# Antibody variants against the bacterial UPF0310 protein H0W16_08420

The target is UPF0310 protein H0W16_08420: MVTTRPREGSEGADTRYWVGVASRDHVRRGAEGGFCQLGHGKAAPVERLSPGDWIAYYSPRTEMRGGETVQAFTAIGTVEPGEPYRADQSADCHPVRRDVAWRRGANDAQIRPLLELLDFTRGQKNWGICFRRGSFEVSRADFTTIAEAMGVPDALPS

The starting Fv, with heavy (HC) and light (LC) chains each numbered sequentially: VH: EVQLVQSGAEVKKPGSSVKVSCKASGGTFPILAISWVRQAPGQGLEWMGVIFIRVGKTNYAQKFQGRVTITADESTSTAYMELSSLRSEDTAVYYCARLLLNAWINYSWGQGTLVTVSS VL: NFMLTQPHSVSESPGKTVTISCTRSSGSFGSNGAQWYQQRPGSAPTTVIYENSKRPSGVPDRFSGSIDSSSNSASLTISGLKTEDEADYYCQSADKDFKYVVFGGGTKLTVL

In silico complex, binder last:
Amino acid sequence: MVTTRPREGSEGADTRYWVGVASRDHVRRGAEGGFCQLGHGKAAPVERLSPGDWIAYYSPRTEMRGGETVQAFTAIGTVEPGEPYRADQSADCHPVRRDVAWRRGANDAQIRPLLELLDFTRGQKNWGICFRRGSFEVSRADFTTIAEAMGVPDALPS
Amino acid sequence: EVQLVQSGAEVKKPGSSVKVSCKASGGTFPILAISWVRQAPGQGLEWMGVIFIRVGKTNYAQKFQGRVTITADESTSTAYMELSSLRSEDTAVYYCARLLLNAWINYSWGQGTLVTVSS
Amino acid sequence: NFMLTQPHSVSESPGKTVTISCTRSSGSFGSNGAQWYQQRPGSAPTTVIYENSKRPSGVPDRFSGSIDSSSNSASLTISGLKTEDEADYYCQSADKDFKYVVFGGGTKLTVL
């Protein structure tokens, strides 16, 4: 018999660190609303998150299919207690969301100064390929570098 | 707020080496980047290099490549700059500074360490 | 590498406005940012402008920074000059790929 325990909202040895990819406009709406969406509203990426996990958004542009270039991390926060839920974004758009406590003091941080410092971009000739995934897990070390660049290094537990 | 305190003045002979320390407080040392900048008497600021402590990566100005070594000791929260094969032209005040990753801004500065190279 | 060129010296009277220029030889300031440092005699530099035009906490709003893309230059402007503003001023930027930091040669501001 395999027992599977639900992951509860706590920090510690099993805390995971995530990067999600979304336009800055979507990130700003999620930050105002206290939630995240991943993979264009898919359930699976959001269901992988656990309470107490950390997430940072990378935004390639201001809008999904256009706008201005951003190429920066644009939000950082912790996954709050509770379960994923489906939202009514529009009549035919019902994304899966999870609540996130976004850090208010964080600043956008451009990716280019970080390219040789992050393990997941270091050595990549076409670093943009890393962000073609809608979301992905990163090391605590990489996430700490992102948090420092965003001006909130002390937000992470030691 | 990060504060940086450097080791005291040194007098060195040509051909020797000097190792200047920069002790950091008020922050989480492994996430810092420490930049080194020197200033010869009556001259401007000259960037020497940086260490990104957590990843152990260093970048050196071309002029100092091969003579400068920048290191860090997490157990003492101290960064070091070692300059070898000293010449009289290396007489300068040596500063450490916390470099902010966003745009590589030298933000918090140490008090400076005078190194005098004379026979 | 690129160079940052500043005038050797500028002077102006108390209460007036002075502008110190910093011309970048290649690449643009917009992607790499321009920083400005003040250094009084015998003291370590302090940051007065970063990211082209932002002021650290505690720096008076009479200090301002700007970029002119057509001349590929940054400017530090000090209005309402005070005698305490007499110092050396350095501009600084990073290279396009964020591998090096370059300082300008410095400008001595005299307040007469």

All structures and binding outcomes here come from computed predictions, not from measurements.

## HC Asn102Ser + HC Asn106Leu

With HC Asn102Ser + HC Asn106Leu, both in CDR-H3, the modelled interface improves on the starting design. HC Asn102 only grazes the target, whereas HC Ser102 forms a main-chain hydrogen bond with the backbone of target Glu148. HC position 106 has no stable contact before or after.

As the pose shifts, HC Val55 meets target Arg122, LC Glu51 hydrogen-bonds to target Asn107, and HC Leu101 trades target Leu114 for Thr145. The smaller serine may let the loop settle closer, though neither mutation is tested alone. Both are carried forward.

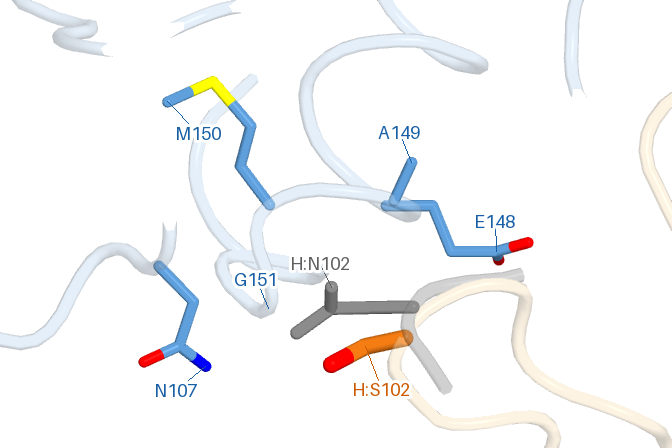
HC Asn102Ser near target Glu148 and Ala149, with the old binder laid onto the new pose (old side chain gray, new orange, target blue). In every panel, a dashed line is a polar contact in that particular model; some don't hold up in repeat predictions, and the text doesn't count them.

## HC Val55Pro + HC Ile105Tyr

Adding HC Val55Pro + HC Ile105Tyr makes the modelled interface deteriorate sharply, and no reliable pose emerges. In the best design so far, HC Val55 in CDR-H2 rests against target Leu117 and Arg122, while HC Ile105 in CDR-H3 has no lasting contact. Proline may distort the first loop, or the bulky tyrosine may disturb the second. Neither is kept.

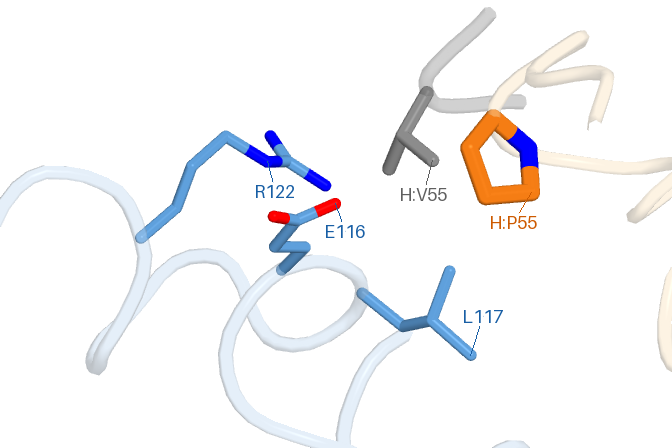
HC Val55Pro beside target Glu116, Leu117 and Arg122.

## HC Arg54Ala + HC Arg98Ser

HC Arg54Ala + HC Arg98Ser causes a large deterioration of the modelled interface and is dropped. HC Arg54 in CDR-H2 forms salt bridges with target Asp119 and Asp142, hydrogen-bonds to the Leu117 backbone and touches Ala141, despite the like charge of nearby target Arg122. HC Arg98 in CDR-H3 pairs with target Glu148. Short, neutral side chains cannot replace these charge pairs, which may be why the variant has no dependable pose.

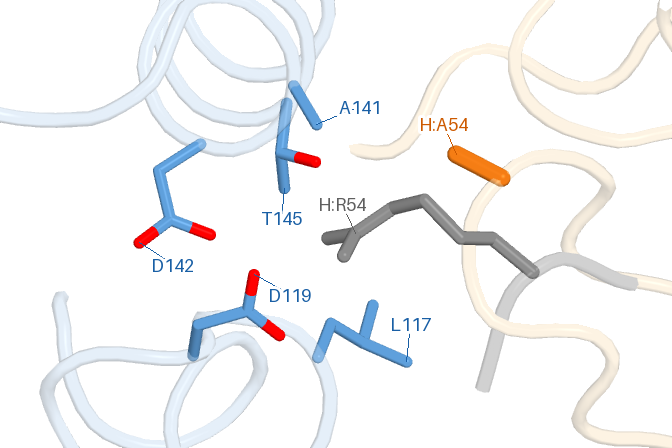
HC Arg54Ala with target Leu117, Asp119, Ala141 and Asp142.

## HC Ser102Lys + LC Phe98Gly

In the variant HC Ser102Lys + LC Phe98Gly, the modelled interface deteriorates. HC Lys102 lies against target Gly151 and lacks the serine's backbone bond to Glu148. In CDR-L3, LC Phe98 leans on target Pro113, which glycine scarcely reaches. The contacts of HC Leu101 with target Thr145 and LC Glu51 with target Asn107 also disappear. Lysine may be too long for this site, but the two effects are not separated. The pair is set aside.

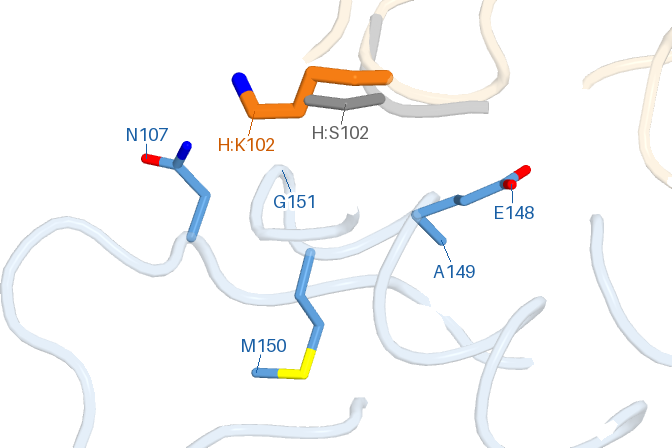
HC Ser102Lys near target Asn107, Glu148 and Gly151.

## HC Arg54His + HC Val55Trp

When CDR-H2 takes HC Arg54His + HC Val55Trp, the modelled interface deteriorates severely, leaving the antibody's placement uncertain. Histidine, shorter than arginine and mostly neutral, is probably a poor partner for target Asp119 and Asp142. Tryptophan may also crowd target Leu117 and Arg122, where valine fits. The best design so far stands.

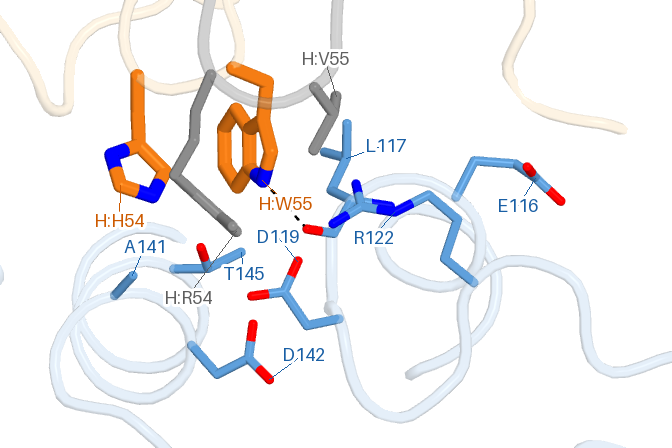
HC Arg54His + HC Val55Trp with target Leu117, Asp119, Arg122 and Asp142.

## HC Leu100Gly + LC Phe98Tyr

HC Leu100Gly + LC Phe98Tyr improves the modelled interface. Glycine in CDR-H3 gives up the leucine's contact with target Glu148, while tyrosine rests on target Pro113 as phenylalanine does. In the shifted pose, HC Ile31 meets target Glu148, and HC Ser102 exchanges its Glu148 bond for one to the backbone of target Gln110, also touching Ala109. HC Leu101 leaves target Thr145, and LC Glu51 loses its bond to target Asn107.

These mixed changes offer no clear explanation, although glycine may help the loop rearrange. This variant becomes the best design so far.

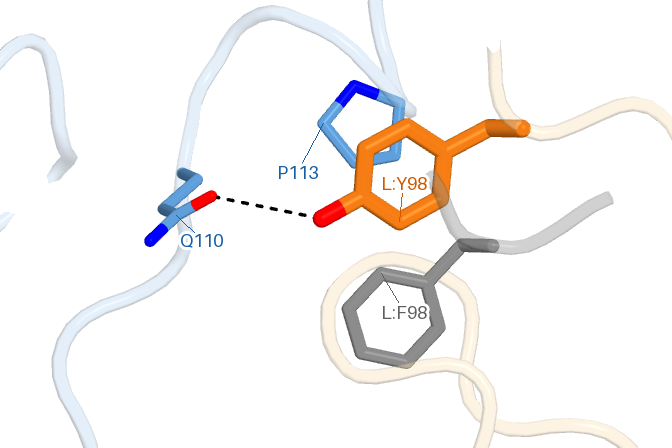
LC Phe98Tyr beside target Gln110 and Pro113.

## LC Gly33Ser + LC Tyr98Glu

With LC Gly33Ser + LC Tyr98Glu, the modelled interface improves, and both mutations are retained. LC position 33 in CDR-L1 has no stable target contact in either form, and LC Glu98 loses the tyrosine's contact with target Pro113.

The benefit therefore seems indirect, perhaps arising from the accompanying shift in pose. In CDR-H1, HC Phe29 reaches target Pro153, and HC Leu32 replaces HC Ile31 against target Thr144 and Glu148. The salt bridge from HC Arg98 to target Glu148 is lost, suggesting that it is dispensable in this pose.

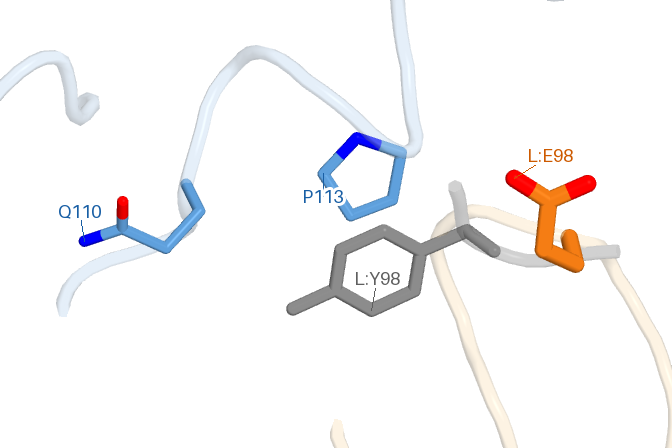
LC Tyr98Glu beside target Gln110 and Pro113.

## HC Thr28Asn + HC Gly100Arg

HC Thr28Asn + HC Gly100Arg leaves the modelled interface about as good as before and is not adopted. In CDR-H1, asparagine loses the threonine's backbone hydrogen bond with target Ser158. HC Arg100, like the glycine, only brushes target Glu148. HC Phe29 leaves target Pro153 and HC Leu32 leaves target Thr144 and Glu148, but HC Ile31 regains Thr144 and HC Arg98 recovers its salt bridge. Gains and losses appear to cancel.

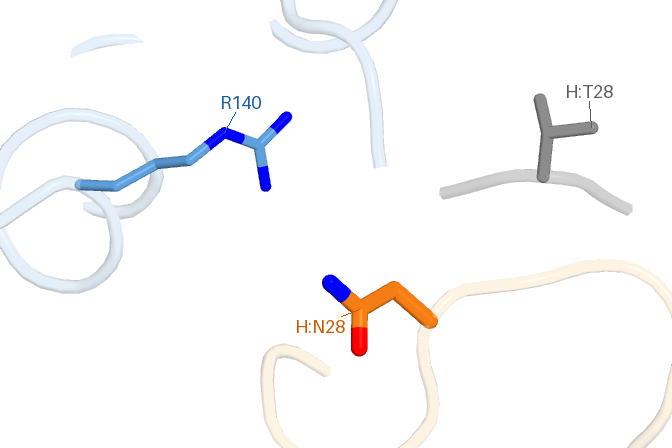
HC Thr28Asn with target Arg140, the old binder laid onto the new pose.

## HC Arg54Lys + HC Val55Lys

After HC Arg54Lys + HC Val55Lys, the modelled interface deteriorates greatly, with no trustworthy pose. HC Lys54 keeps the positive charge but lacks arginine's broad guanidinium group, which can engage several partners, such as target Asp119, Asp142 and the Leu117 backbone. HC Lys55 would bring a positive charge to target Leu117 and Arg122, one nonpolar and the other itself positive. Either could be responsible, and both are discarded.

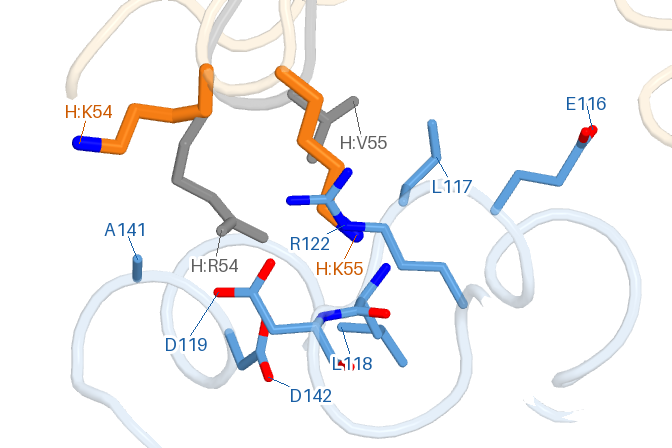
HC Arg54Lys + HC Val55Lys laid onto the earlier pose, near target Leu117, Asp119, Arg122 and Asp142.

## HC Pro30Gly + HC Phe52Arg

The pair HC Pro30Gly + HC Phe52Arg brings a steep deterioration of the modelled interface and is rejected. HC Pro30 in CDR-H1 only skims target Thr144, while HC Phe52 in CDR-H2 makes a hydrophobic contact with target Leu117. The variant has no settled pose, but arginine probably suits that leucine poorly, and glycine may loosen a loop that proline stiffens.

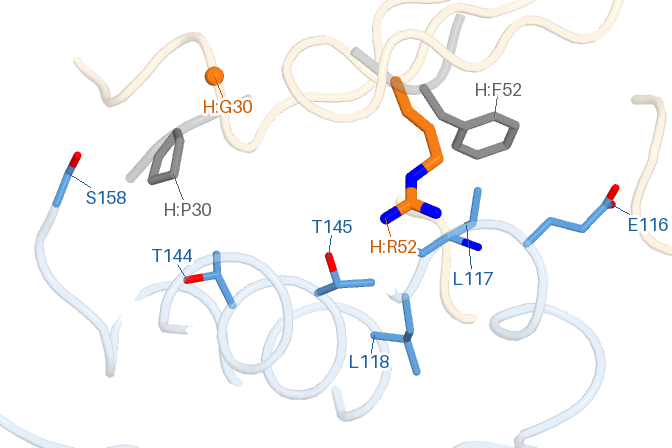
HC Pro30Gly + HC Phe52Arg laid onto the earlier pose, with target Leu117 and Thr144.

## HC Ser102Lys + LC Lys96Leu

With HC Ser102Lys + LC Lys96Leu, the modelled interface deteriorates, so neither is kept. In the best design so far, HC Ser102 sits against target Ala149 and hydrogen-bonds to its backbone. Lysine instead touches target Asn107 and Gly151, without that bond. LC position 96 in CDR-L3 contacts target Pro113 either way, while HC Lys57 moves its packing from target Glu116 to Leu117. Both variants containing HC Lys102 lose a backbone bond and fare worse, which implicates that lysine without isolating it.

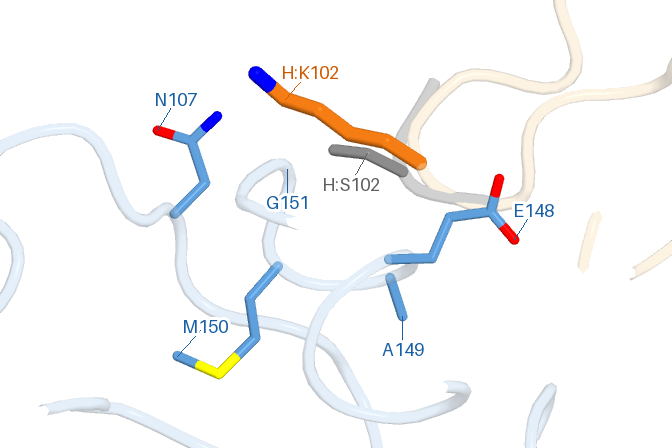
HC Ser102Lys among target Asn107, Ala149 and Gly151.

## HC Leu99Phe + HC Leu101Tyr

Placing HC Leu99Phe + HC Leu101Tyr in CDR-H3 makes the modelled interface deteriorate drastically, and the complex cannot be placed reliably. HC Leu99 has only a glancing contact with target Glu148, whereas HC Leu101 nestles against Glu148 and Ala149. Aromatic rings may be too bulky here or may reshape the loop. Both leucines stay.

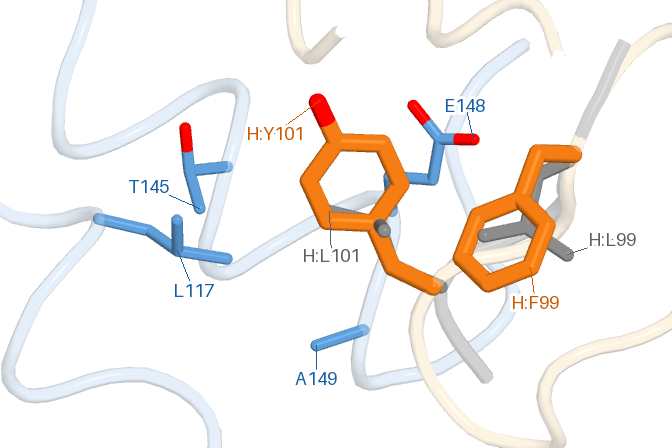
HC Leu99Phe + HC Leu101Tyr laid onto the earlier pose, near target Glu148 and Ala149.

## HC Arg54Asp + LC Lys54Asn

For HC Arg54Asp + LC Lys54Asn, the modelled interface deteriorates sharply and no convincing pose remains. HC Asp54 would face target Asp119 and Asp142, turning arginine's salt bridges into likely repulsion. LC Lys54 in CDR-L2 hardly reaches target Asn107, so the HC mutation is the more plausible cause. The variant is dropped.

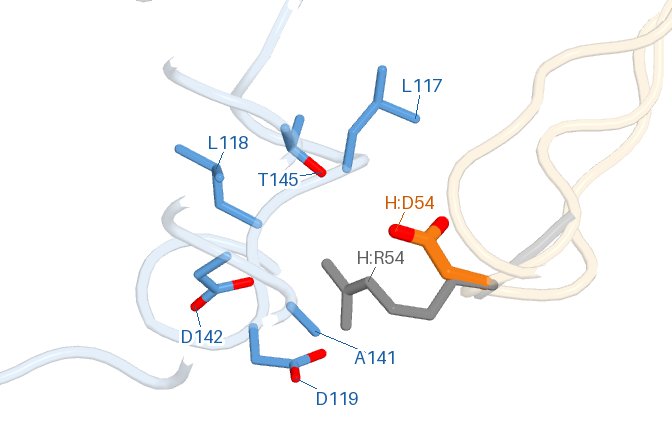
HC Arg54Asp laid onto the earlier pose, with target Asp119 and Asp142.

## HC Phe29His + LC Asp97Ser

Under HC Phe29His + LC Asp97Ser, the modelled interface holds roughly level. HC Phe29 contacts target Thr144, Glu148 and Pro153. The more polar histidine hydrogen-bonds to the backbones of target Pro153 and Leu156 and lies against Pro153, Asp154 and Pro157, while HC Pro30 gains target Ser158. In CDR-L3, serine loses the aspartate's contact with target Arg112 and merely grazes Pro113. The exchange seems even, and the best design so far is unchanged.

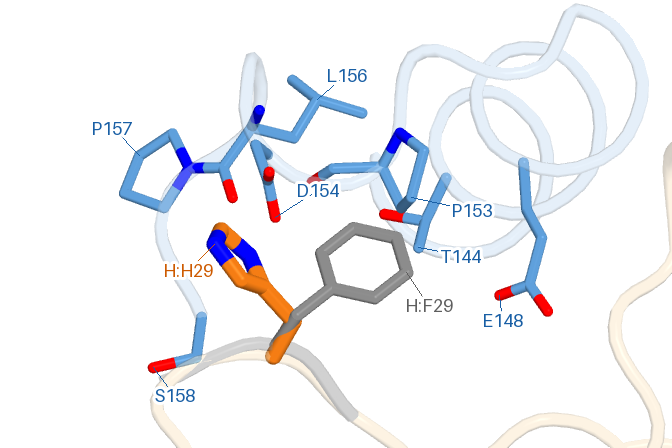
HC Phe29His with target Thr144, Glu148, Pro153 and Leu156.

## HC Leu99Asn + HC Leu101Ile

HC Leu99Asn + HC Leu101Ile produces a large deterioration of the modelled interface, leaving the pose unresolved. Isoleucine is hydrophobic like leucine but branches nearer the backbone, which may spoil the fit against target Glu148 and Ala149. Alternatively, HC Leu99 may support the loop in a way that polar asparagine cannot, despite its minimal target contact. Neither mutation is carried forward.

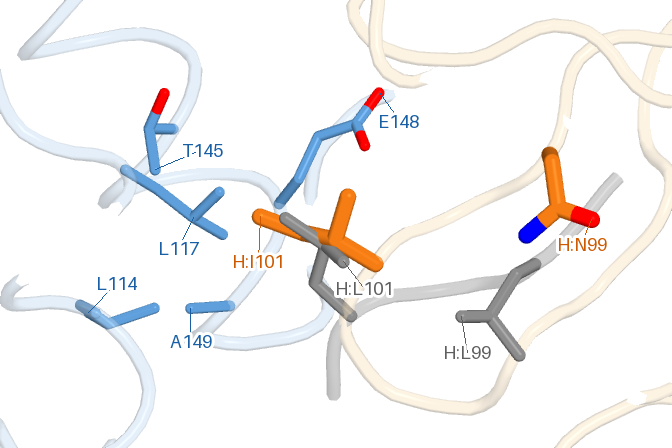
HC Leu99Asn + HC Leu101Ile near target Thr145, Glu148 and Ala149.

## HC Leu32Ser + LC Lys96Asp

When HC Leu32Ser + LC Lys96Asp is introduced, the modelled interface deteriorates greatly. HC Leu32 covers target Thr144, Thr145 and Glu148, whereas serine offers only a hydrogen bond to Glu148. LC Asp96 still touches target Pro113 but reverses the charge there.

Although HC Leu101 gains target Thr145, HC Arg54 loses its bonds to target Leu117 and Asp142, and HC Ser102 its bond to target Ala149. Reduced packing or the new charge apparently unsettles the wider interface, and the pair is discarded.

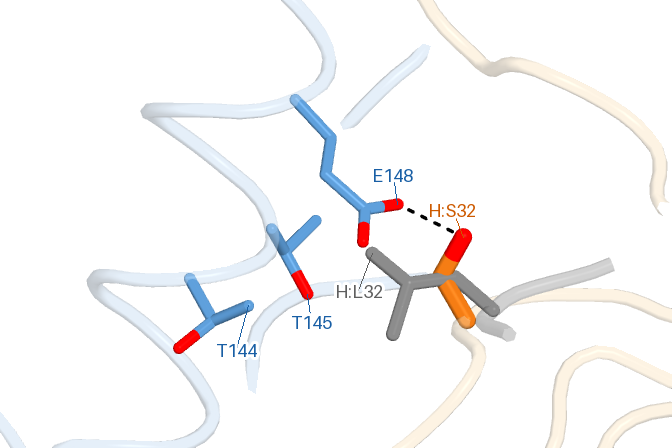
HC Leu32Ser beside target Thr144, Thr145 and Glu148.

## HC Phe52Tyr + HC Leu101Trp

With HC Phe52Tyr + HC Leu101Trp, the modelled interface deteriorates severely and yields no dependable pose. Tyrosine adds a polar hydroxyl where HC Phe52 meets target Leu117, and tryptophan is much larger than the leucine lying against target Glu148 and Ala149. Either may disrupt a close fit, and neither is kept.

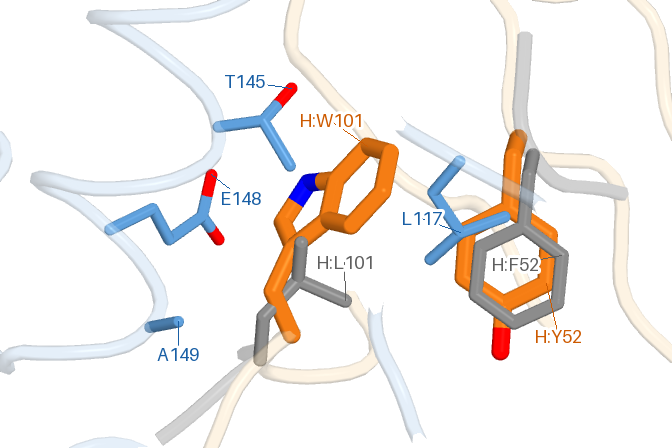
HC Phe52Tyr + HC Leu101Trp laid onto the earlier pose, with target Leu117, Glu148 and Ala149.

## HC Leu100Gly + HC Asn102Ser + HC Asn106Leu + LC Gly33Ser + LC Phe98Glu

The best design overall carries these five mutations. Its modelled interface improves greatly on the starting design and is predicted with confidence.

Its sequence is: VH: EVQLVQSGAEVKKPGSSVKVSCKASGGTFPILAISWVRQAPGQGLEWMGVIFIRVGKTNYAQKFQGRVTITADESTSTAYMELSSLRSEDTAVYYCARLGLSAWILYSWGQGTLVTVSS VL: NFMLTQPHSVSESPGKTVTISCTRSSGSFGSNSAQWYQQRPGSAPTTVIYENSKRPSGVPDRFSGSIDSSSNSASLTISGLKTEDEADYYCQSADKDEKYVVFGGGTKLTVL

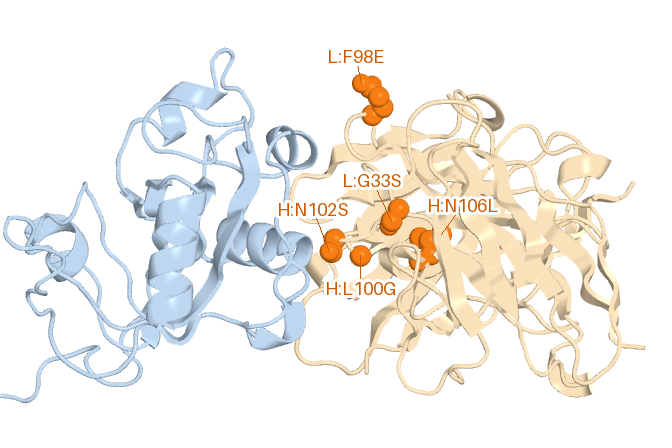
The final complex, with the target pale blue, the binder pale orange and side chains that differ from the start as orange spheres.

## What this target wants from a binder

The predictions favor an interface carried mainly by the heavy chain, though paired mutations make each single preference an inference. In CDR-H2, they favor HC Arg54 between target Asp119 and Asp142. Every variant replacing it fares far worse, even with lysine. Beside it, nonpolar HC Phe52 and compact HC Val55 cover target Leu117, while HC Lys57 and LC Lys99, both left unmutated, pair with target Glu116.

Along the target helix from Thr144 to Ala149, the models prefer leucine at HC 32 and 101, and a small residue at HC 102 that can hydrogen-bond to the target backbone. Phenylalanine or histidine at HC 29 can meet target Pro153, and the backbone of HC Thr28 reaches target Ser158. LC Lys96 and LC Asp97 rest on target Pro113 and Arg112, respectively. HC 100 accepts glycine or arginine, and LC 98 needs no aromatic ring.

The predictions argue against lysine at HC 102, arginine or tyrosine at HC 52, and proline, tryptophan or lysine at HC 55. They also disfavor combining serine at HC 32 with aspartate at LC 96, and replacing the HC Leu99 and HC Leu101 pair, even when the new side chains are largely hydrophobic.